# Side-chain swaps in a nanobody directed at a DUF6678 family protein

Target, a DUF6678 family protein from Flavobacteriaceae: MNRSKAIIEEIKDLYRNIDASQLSEAAAYRYLTQHDPDIVQYKEKIVKIVQERGLGSYMNTTKWLKLQKAMAKLPFEPAYLEKLITDKEFRYANVVTKNNTSLGNWAPYYMEGMPLFFAIEYLVIIPRYVSYVGRLVKGKTKDISKEIEEVMKINNIPFEKDAQDNFVVFGYK

Starting nanobody (VHH): QLQLVESGGGLVQAGGSMRLSCAASRNIRLFDVGWHRQAPGKQRELVAKIFNDVTDYADSVKGRFTISRDNTKNTVYLQMNSLKVEDTAVYYCAARRFGLPEEYWGQGTQVTVSS

Computed backbone of the complex, before any changes:
Amino acid sequence: MNRSKAIIEEIKDLYRNIDASQLSEAAAYRYLTQHDPDIVQYKEKIVKIVQERGLGSYMNTTKWLKLQKAMAKLPFEPAYLEKLITDKEFRYANVVTKNNTSLGNWAPYYMEGMPLFFAIEYLVIIPRYVSYVGRLVKGKTKDISKEIEEVMKINNIPFEKDAQDNFVVFGYK
Amino acid sequence: QLQLVESGGGLVQAGGSMRLSCAASRNIRLFDVGWHRQAPGKQRELVAKIFNDVTDYADSVKGRFTISRDNTKNTVYLQMNSLKVEDTAVYYCAARRFGLPEEYWGQGTQVTVSS
Repeated sequence: MNRSKAIIEEIKDLYRNIDASQLSEAAAYRYLTQHDPDIVQYKEKIVKIVQERGLGSYMNTTKWLKLQKAMAKLPFEPAYLEKLITDKEFRYANVVTKNNTSLGNWAPYYMEGMPLFFAIEYLVIIPRYVSYVGRLVKGKTKDISKEIEEVMKINNIPFEKDAQDNFVVFGYK
Repeated sequence: QLQLVESGGGLVQAGGSMRLSCAASRNIRLFDVGWHRQAPGKQRELVAKIFNDVTDYADSVKGRFTISRDNTKNTVYLQMNSLKVEDTAVYYCAARRFGLPEEYWGQGTQVTVSS
């Protein structure tokens, strides 16, 4: 059974006003962040930290959803590394991404996919993937930087490049 | 807030069975709940986890252990069969609320498997 489907069914059951078969991802996200007491409390903590740090907001729910949907349609789903507002530091600062062998999970089910959008300080998207094409064929690096840049441009998503040529998308800066 | 209390541990002979319980202080329907274990001198490892009816198991326990839940009692169970000496550990219940990073942990229950 798909965990994401199970999560949606439990949300529908718990709140009674949600028909998961008819609910857009945007509406589901909005309902959770407005009515789930645990998520509301978490969001209040995030807002306080953002204010204390004097950060400005650079993304909104609509832009995150557009990015999320676009990444799922690329030739492969790129891996990403997140820094949450609640993290003291970026835990992946020493990770070498040149030979990345991981793919990303861009699903909208915030335990098995992307974090809750309001909690993302920034996201480091790795455009390279070393695939393994069978036992006798060593991995080949694929690079979708051009496709990612097009996604960012079409959706008006600001980004920077890091020293390893990864894409950095700031929720707050 | 969520409090977790484990019970059911103890001494058992190899080949035997034991059931652990993890009682939660509130409704756990939107929680991913798991059992972890830590043997002396080793790292804590995931044994089994459950969300709704979806379960996952460590390879070392597949076919021998079964995780289940009773939402009316806010309780998660670990049925352990065909126990081996290497299953000796402190077993911890842990839970994470859907969409949130915070983990809640019980204090653990000792399982000792004698040969």

The site combined acidic and hydrophobic surfaces. One target helix presented Glu10 and Asp13 beside the nonpolar Ala6, Ile7 and Leu14, with Arg3 near its start, and mainly faced the binder's CDR1 and CDR2. CDR3 reached target Asp36, Asp38 and Tyr42 and the loop around Tyr109.

All structures and binding outcomes here were computed, and none was measured experimentally. Residues are numbered sequentially along each chain, not by an antibody scheme.

## 1. Arg26Lys and Pro101Phe

Binder Arg26 in CDR1 formed a salt bridge with target Asp38, and Pro101 in CDR3 rested against target Tyr42. Together, the swaps were expected to weaken the complex greatly.

The variant could not be placed reliably on the target and was dropped. Lysine's shorter reach or the loss of proline's rigidity may have been responsible.

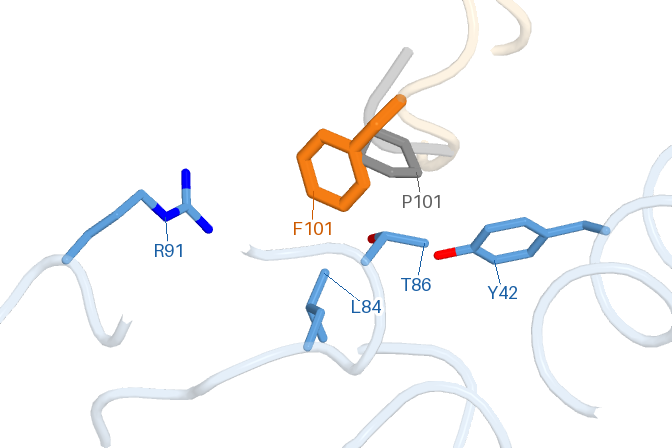
Pro101Phe, with the old side chain in gray, the new one in orange, and target Tyr42, Leu84, Thr86 and Arg91 in blue. Only one of the repeated predictions is pictured each time, with dashes for its possible hydrogen bonds; the text follows the consensus of the predictions, so the two can differ.

## 2. Arg29His and Leu100Trp

Binder Arg29 in CDR1 paired with target Glu10 and Asp13, while Leu100 in CDR3 lay against target Asp38 and Tyr42. In the calculations, this pair of swaps appeared to compromise binding severely.

No dependable binding mode emerged, and the starting design was retained. Histidine is short and mostly uncharged, and tryptophan is bulky, so either could have disturbed the fit.

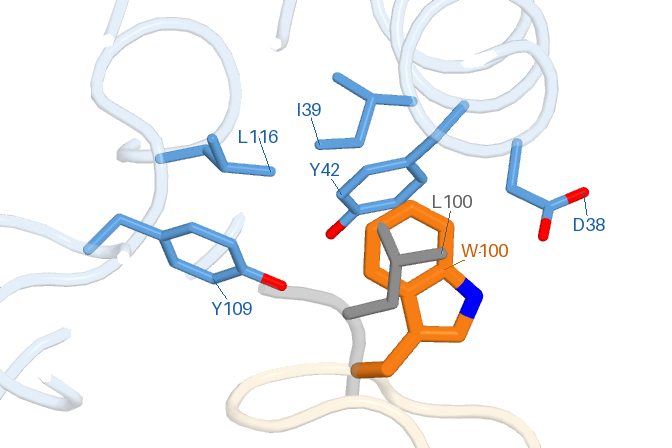
Leu100Trp with target Asp38, Ile39, Tyr42, Tyr109 and Leu116.

## 3. Phe51Tyr

Binder Phe51 in CDR2 covered target Ala6, Ile7 and Glu10. Introducing tyrosine was predicted to leave binding about the same.

The nanobody shifted, bringing Tyr51 and Asn52 against target Arg3, while binder Leu30 took over the contacts with Ala6 and Ile7. Contacts with target Met111 were lost, as was the salt bridge from binder Arg29 to Glu10. Gains and losses apparently balanced, and the swap was not kept.

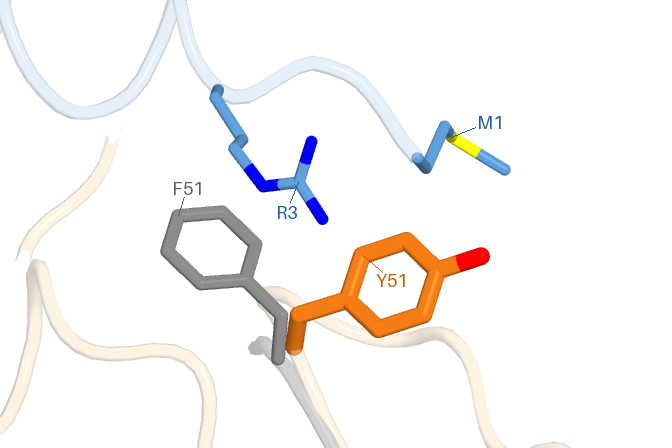
Phe51Tyr with target Met1 and Arg3, the old binder superimposed on the new pose.

## 4. Lys49His

Binder Lys49 in CDR2 sat close to target Arg3, which is also positively charged. With histidine there, the modelled affinity rose above that of the starting design.

His49 made no persistent target contact, and binder Asp32 and Phe98 lost touch with target Met111. The benefit therefore probably came from relieving charge repulsion, which requires no new contact. This variant became the working design.

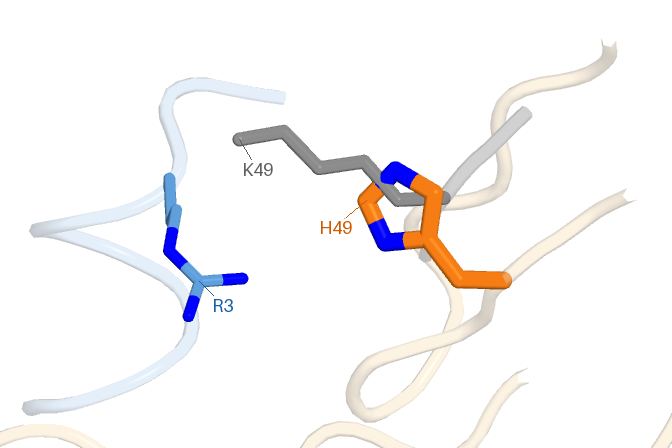
Lys49His with target Arg3.

## 5. Arg29Asn

In the working design, binder Arg29 lay against target Glu10 and formed salt bridges with it and Asp13. The swap to asparagine was expected to weaken the complex.

The variant's position on the target was uncertain, and it was set aside. A short, neutral amide presumably could not replace a long cation on this acidic helix face.

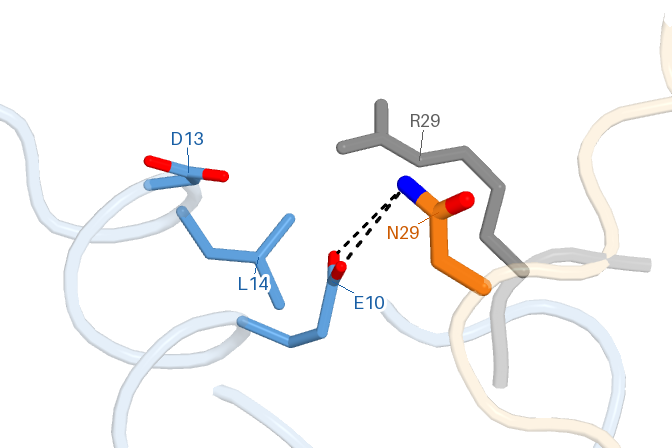
Arg29Asn with target Glu10, Asp13 and Leu14.

## 6. Arg97Gly and Phe98Leu

In the binder's CDR3, Arg97 formed salt bridges with target Asp36 and Asp38 and touched Ile39. Its neighbour Phe98 nestled against target Ile7, Tyr109 and Tyr110. As modelled, the double swap appeared to compromise binding.

No trustworthy structure resulted, and neither swap was kept. Glycine removes the charge and loosens the loop, while leucine offers less surface than phenylalanine, but their effects could not be separated.

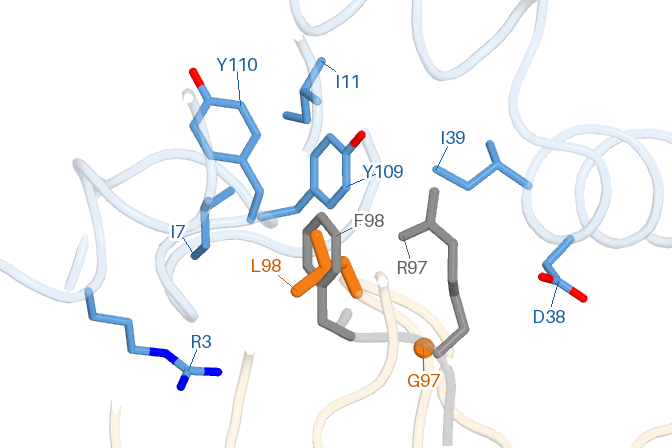
Phe98Leu and Arg97Gly with target Ile7, Asp38, Ile39, Tyr109 and Tyr110 among the residues drawn.

## 7. Arg29Gln and Arg97Asp

These binder arginines each served an acidic patch of the target, Arg29 at Glu10 and Asp13, and Arg97 at Asp36 and Asp38. Introducing both swaps was predicted to lower binding sharply.

The variant found no reliable placement and was discarded. A likely explanation is that one patch lost its countercharge while the other was confronted with a like charge.

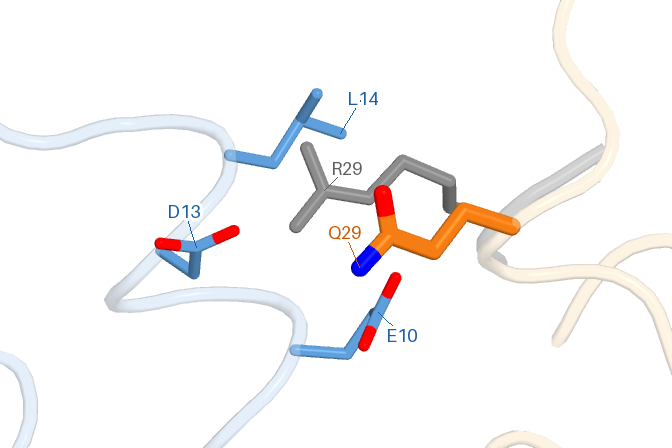
Arg29Gln with target Glu10, Asp13 and Leu14, the variant superimposed on the earlier design's pose.

## 8. Asp32Tyr

Binder Asp32 in CDR1 formed a salt bridge with target Arg3. Relative to the working design, tyrosine neither raised nor lowered the computed affinity appreciably.

Tyr32 instead made a hydrogen bond to target Glu112. Either that bond compensated or the salt bridge had contributed little. The working design kept Asp32.

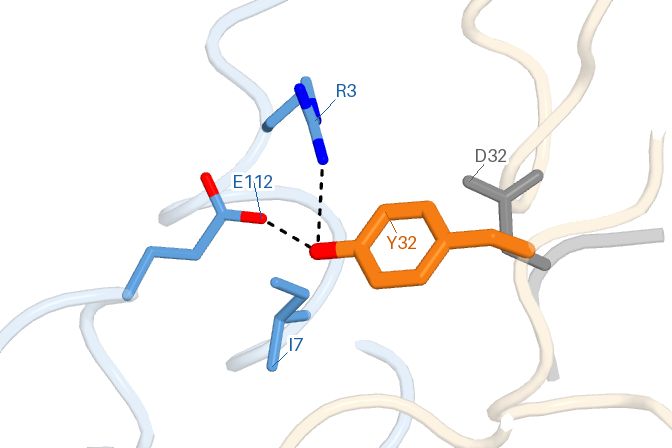
Asp32Tyr with target Arg3, Ile7 and Glu112.

## 9. Leu30Met

Binder Leu30 in CDR1 leaned on target Glu10 and Leu14. Methionine in its place was expected to weaken the complex.

Met30 touched the same residues, so the contacts did not explain the result. Holding a more flexible side chain in place may carry a cost. Leucine was retained.

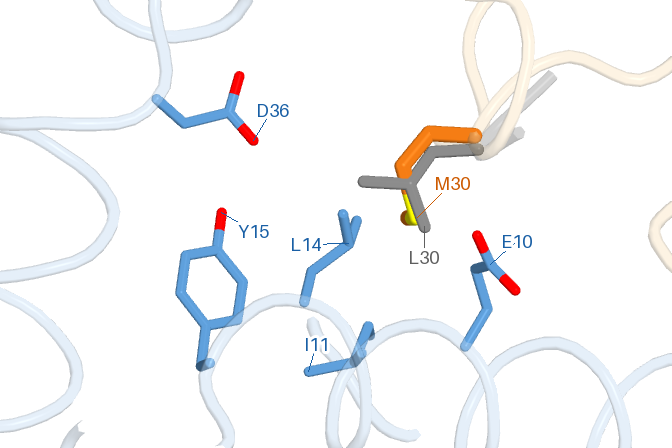
Leu30Met with target Glu10, Ile11, Leu14, Tyr15 and Asp36.

## 10. Val54Glu

Binder Val54 in CDR2 only grazed target Met1 and Ala6. According to the prediction, glutamate appeared to impair binding.

Glu54 settled against Met1 but formed no salt bridge with nearby target Arg3, and binder Gln1 gained a hydrogen bond to target Gln41. These contacts did not account for the decline, though partly shielding an unpaired charge from water might. The swap was dropped.

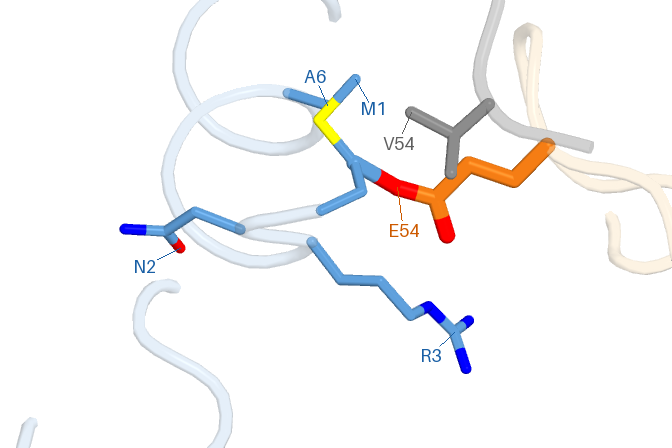
Val54Glu with target Met1, Asn2, Arg3 and Ala6.

## 11. Asp32Ser and Phe98Tyr

Binder Asp32 paired with target Arg3, and binder Phe98 contacted target Ile7, Tyr109 and Tyr110. Introducing serine and tyrosine was predicted to lower binding.

Ser32 had no lasting partner. Tyr98 kept Ile7 and Tyr109, exchanged Tyr110 for target Glu112, and made backbone-involving hydrogen bonds with Tyr109 and Glu112. Elsewhere, binder Phe51 lost contact with target Ala6. The new bonds may not have repaid the lost salt bridge and packing, although neither swap could be blamed alone. Both were discarded.

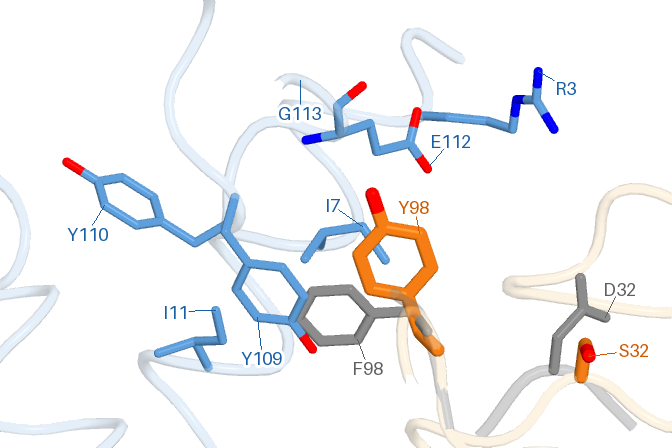
Phe98Tyr and Asp32Ser with target Arg3, Ile7, Tyr109, Tyr110 and Glu112 among the residues drawn.

## 12. Val54Trp and Pro101Ile

Binder Val54 brushed target Met1 and Ala6, and binder Pro101 sat against target Tyr42. With both replaced, the modelled affinity fell far below that of the working design.

The complex was too uncertain to interpret, and the variant was dropped. Tryptophan may have crowded the target's N-terminus, or CDR3 may have depended on proline for its shape, which would also fit variant 1.

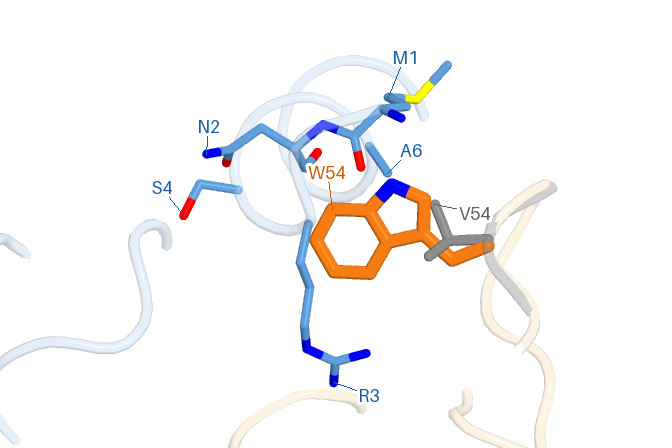
Val54Trp with target Met1, Asn2, Arg3, Ser4 and Ala6, the variant superimposed on the earlier design's pose.

## 13. Asn27Gln and Arg29Gly

In the binder's CDR1, Asn27 made only glancing contact with target Leu14, whereas Arg29 engaged target Glu10 and Asp13. The swaps were expected to weaken the complex.

No well-defined arrangement was obtained, and the working design stood. Losing the arginine could have sufficed, as it did in variant 5, but the part played by Gln27 remained unknown.

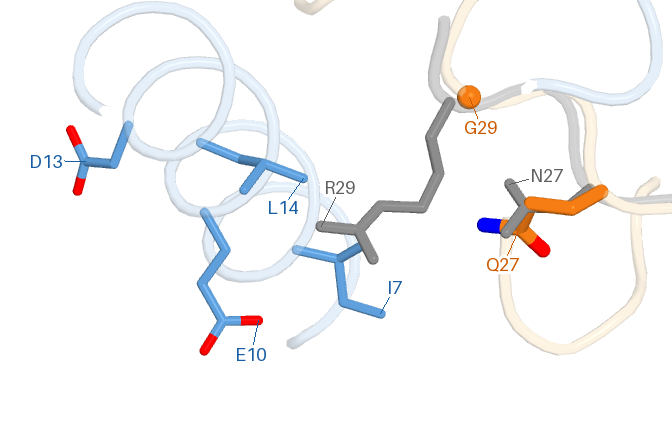
Arg29Gly and Asn27Gln with target Ile7, Glu10, Asp13 and Leu14.

## 14. Asn27Asp and Arg97Lys

Binder Asn27 skimmed target Leu14, while binder Arg97 paired with target Asp36 and Asp38 and touched Ile39. In the calculations, these swaps appeared to boost binding greatly.

Asp27 remained peripheral, and Lys97 kept the salt bridges but left Ile39. The nanobody shifted, so that its Arg29 hydrogen-bonded to the backbone of target Asp13 and gave up the salt bridge with Glu10. Binder Leu30 reached target Leu32 and bonded through its backbone to Glu10, while binder Phe98 lost target Tyr109.

Keeping a positive charge on a smaller side chain may have allowed a closer fit, or Asp27 may have influenced the shape of CDR1. Neither swap was tested alone, and both entered the working design alongside His49.

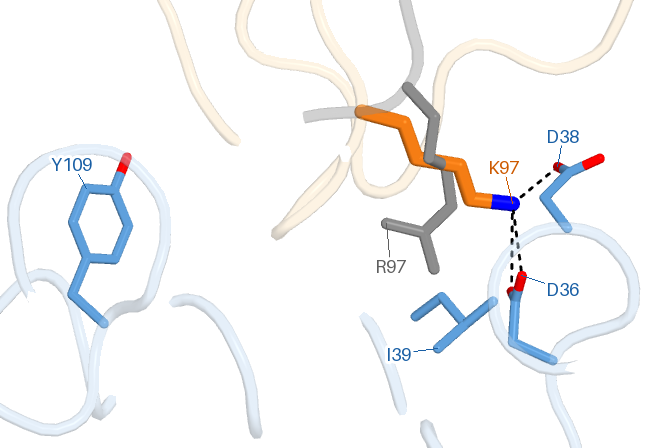
Arg97Lys with target Asp36, Asp38, Ile39 and Tyr109.

## 15. Arg29Lys

Binder Arg29 now stretched across target Glu10, Asp13 and Leu14, holding Asp13 by both side chain and backbone, close to the like charge of target Arg16. Introducing lysine was predicted to lower binding drastically.

Lys29 kept the Asp13 salt bridge and touched Glu10, but lost the backbone hydrogen bond and Leu14. Binder Leu30 parted from target Leu32, and hydrogen bonds from binder Asn52 to Glu10 and from binder Arg96 to the backbone of target Met111 disappeared. Charge alone thus seemed insufficient, perhaps because arginine's broad, flat guanidinium group can pack and donate hydrogen bonds in several directions. Arg29 was retained.

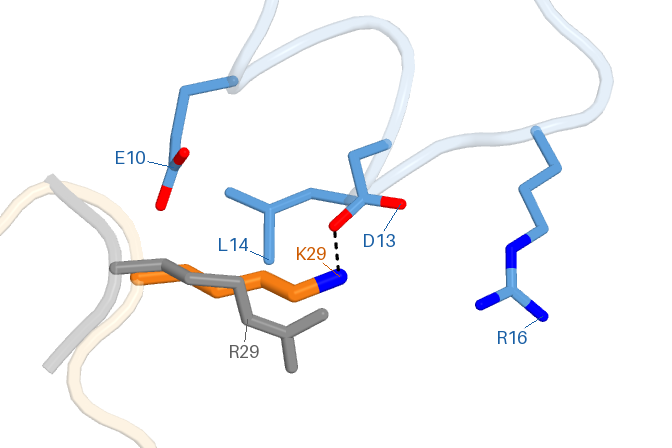
Arg29Lys with target Glu10, Asp13, Leu14 and Arg16.

## 16. Leu100Tyr

Binder Leu100 fitted among target Asp38, Ile39 and Tyr42. Relative to the working design, tyrosine left the computed affinity much lower.

Tyr100 touched only Tyr42. Binder Lys97 and Phe98 gained some packing, but CDR1 lost the hydrogen bonds and the target Leu32 contact acquired in variant 14. The larger ring probably could not occupy leucine's niche and disturbed the seating of the other loop. The swap was not kept.

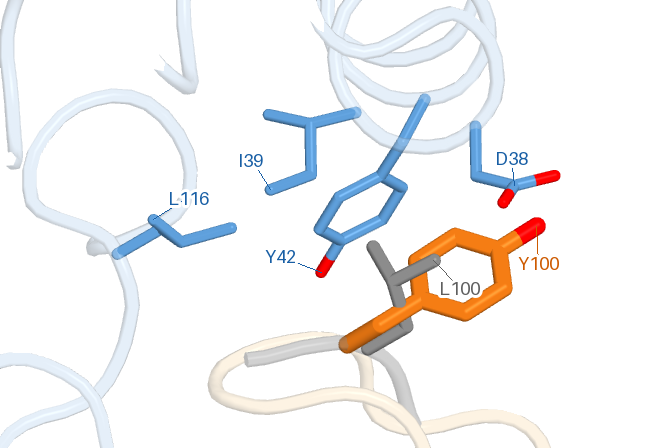
Leu100Tyr with target Asp38, Ile39, Tyr42 and Leu116.

## The final design and the target's preferences

The best design overall was variant 14, carrying Asn27Asp, Lys49His and Arg97Lys. It was predicted to bind far better than the start, although confidence in its modelled interface was only moderate.

Final sequence: QLQLVESGGGLVQAGGSMRLSCAASRDIRLFDVGWHRQAPGKQRELVAHIFNDVTDYADSVKGRFTISRDNTKNTVYLQMNSLKVEDTAVYYCAARKFGLPEEYWGQGTQVTVSS

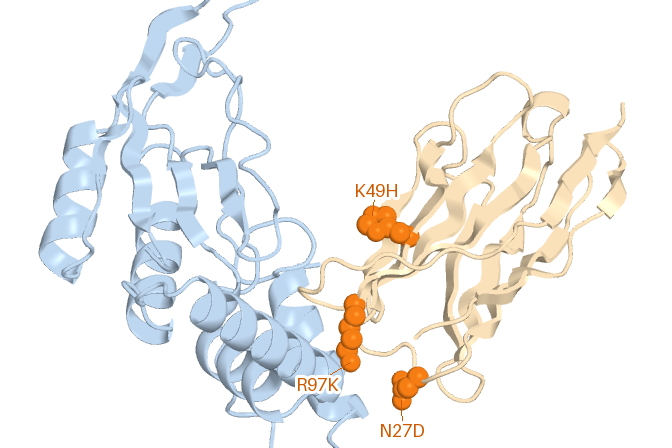
The final complex, with the target in pale blue, the binder in pale orange and the side chains that differ from the start as orange spheres.

The predictions favored positive binder side chains opposite both acidic patches. Position 29, facing target Glu10 and Asp13, called for arginine, with even lysine a poor substitute. Position 97, facing target Asp36 and Asp38, did best as lysine in combination with Asp27. Binder Arg26 and framework Arg69 supplied further salt bridges to Asp38 and Glu10, respectively. Near target Arg3, by contrast, a largely neutral histidine was preferred to lysine at binder position 49.

Nonpolar packing was carried mainly by binder Leu30, Phe51, Phe98, Leu100 and Pro101. The predictions favored leucine at 30 and 100 and tolerated tyrosine at 32 and 51. They also supported keeping Phe98 and Pro101, though these were changed only in double swaps.

On this computed evidence, a binder should avoid removing positive charge opposite the acidic patches, placing a cation beside target Arg3, putting glutamate at position 54, or enlarging position 100 to an aromatic ring.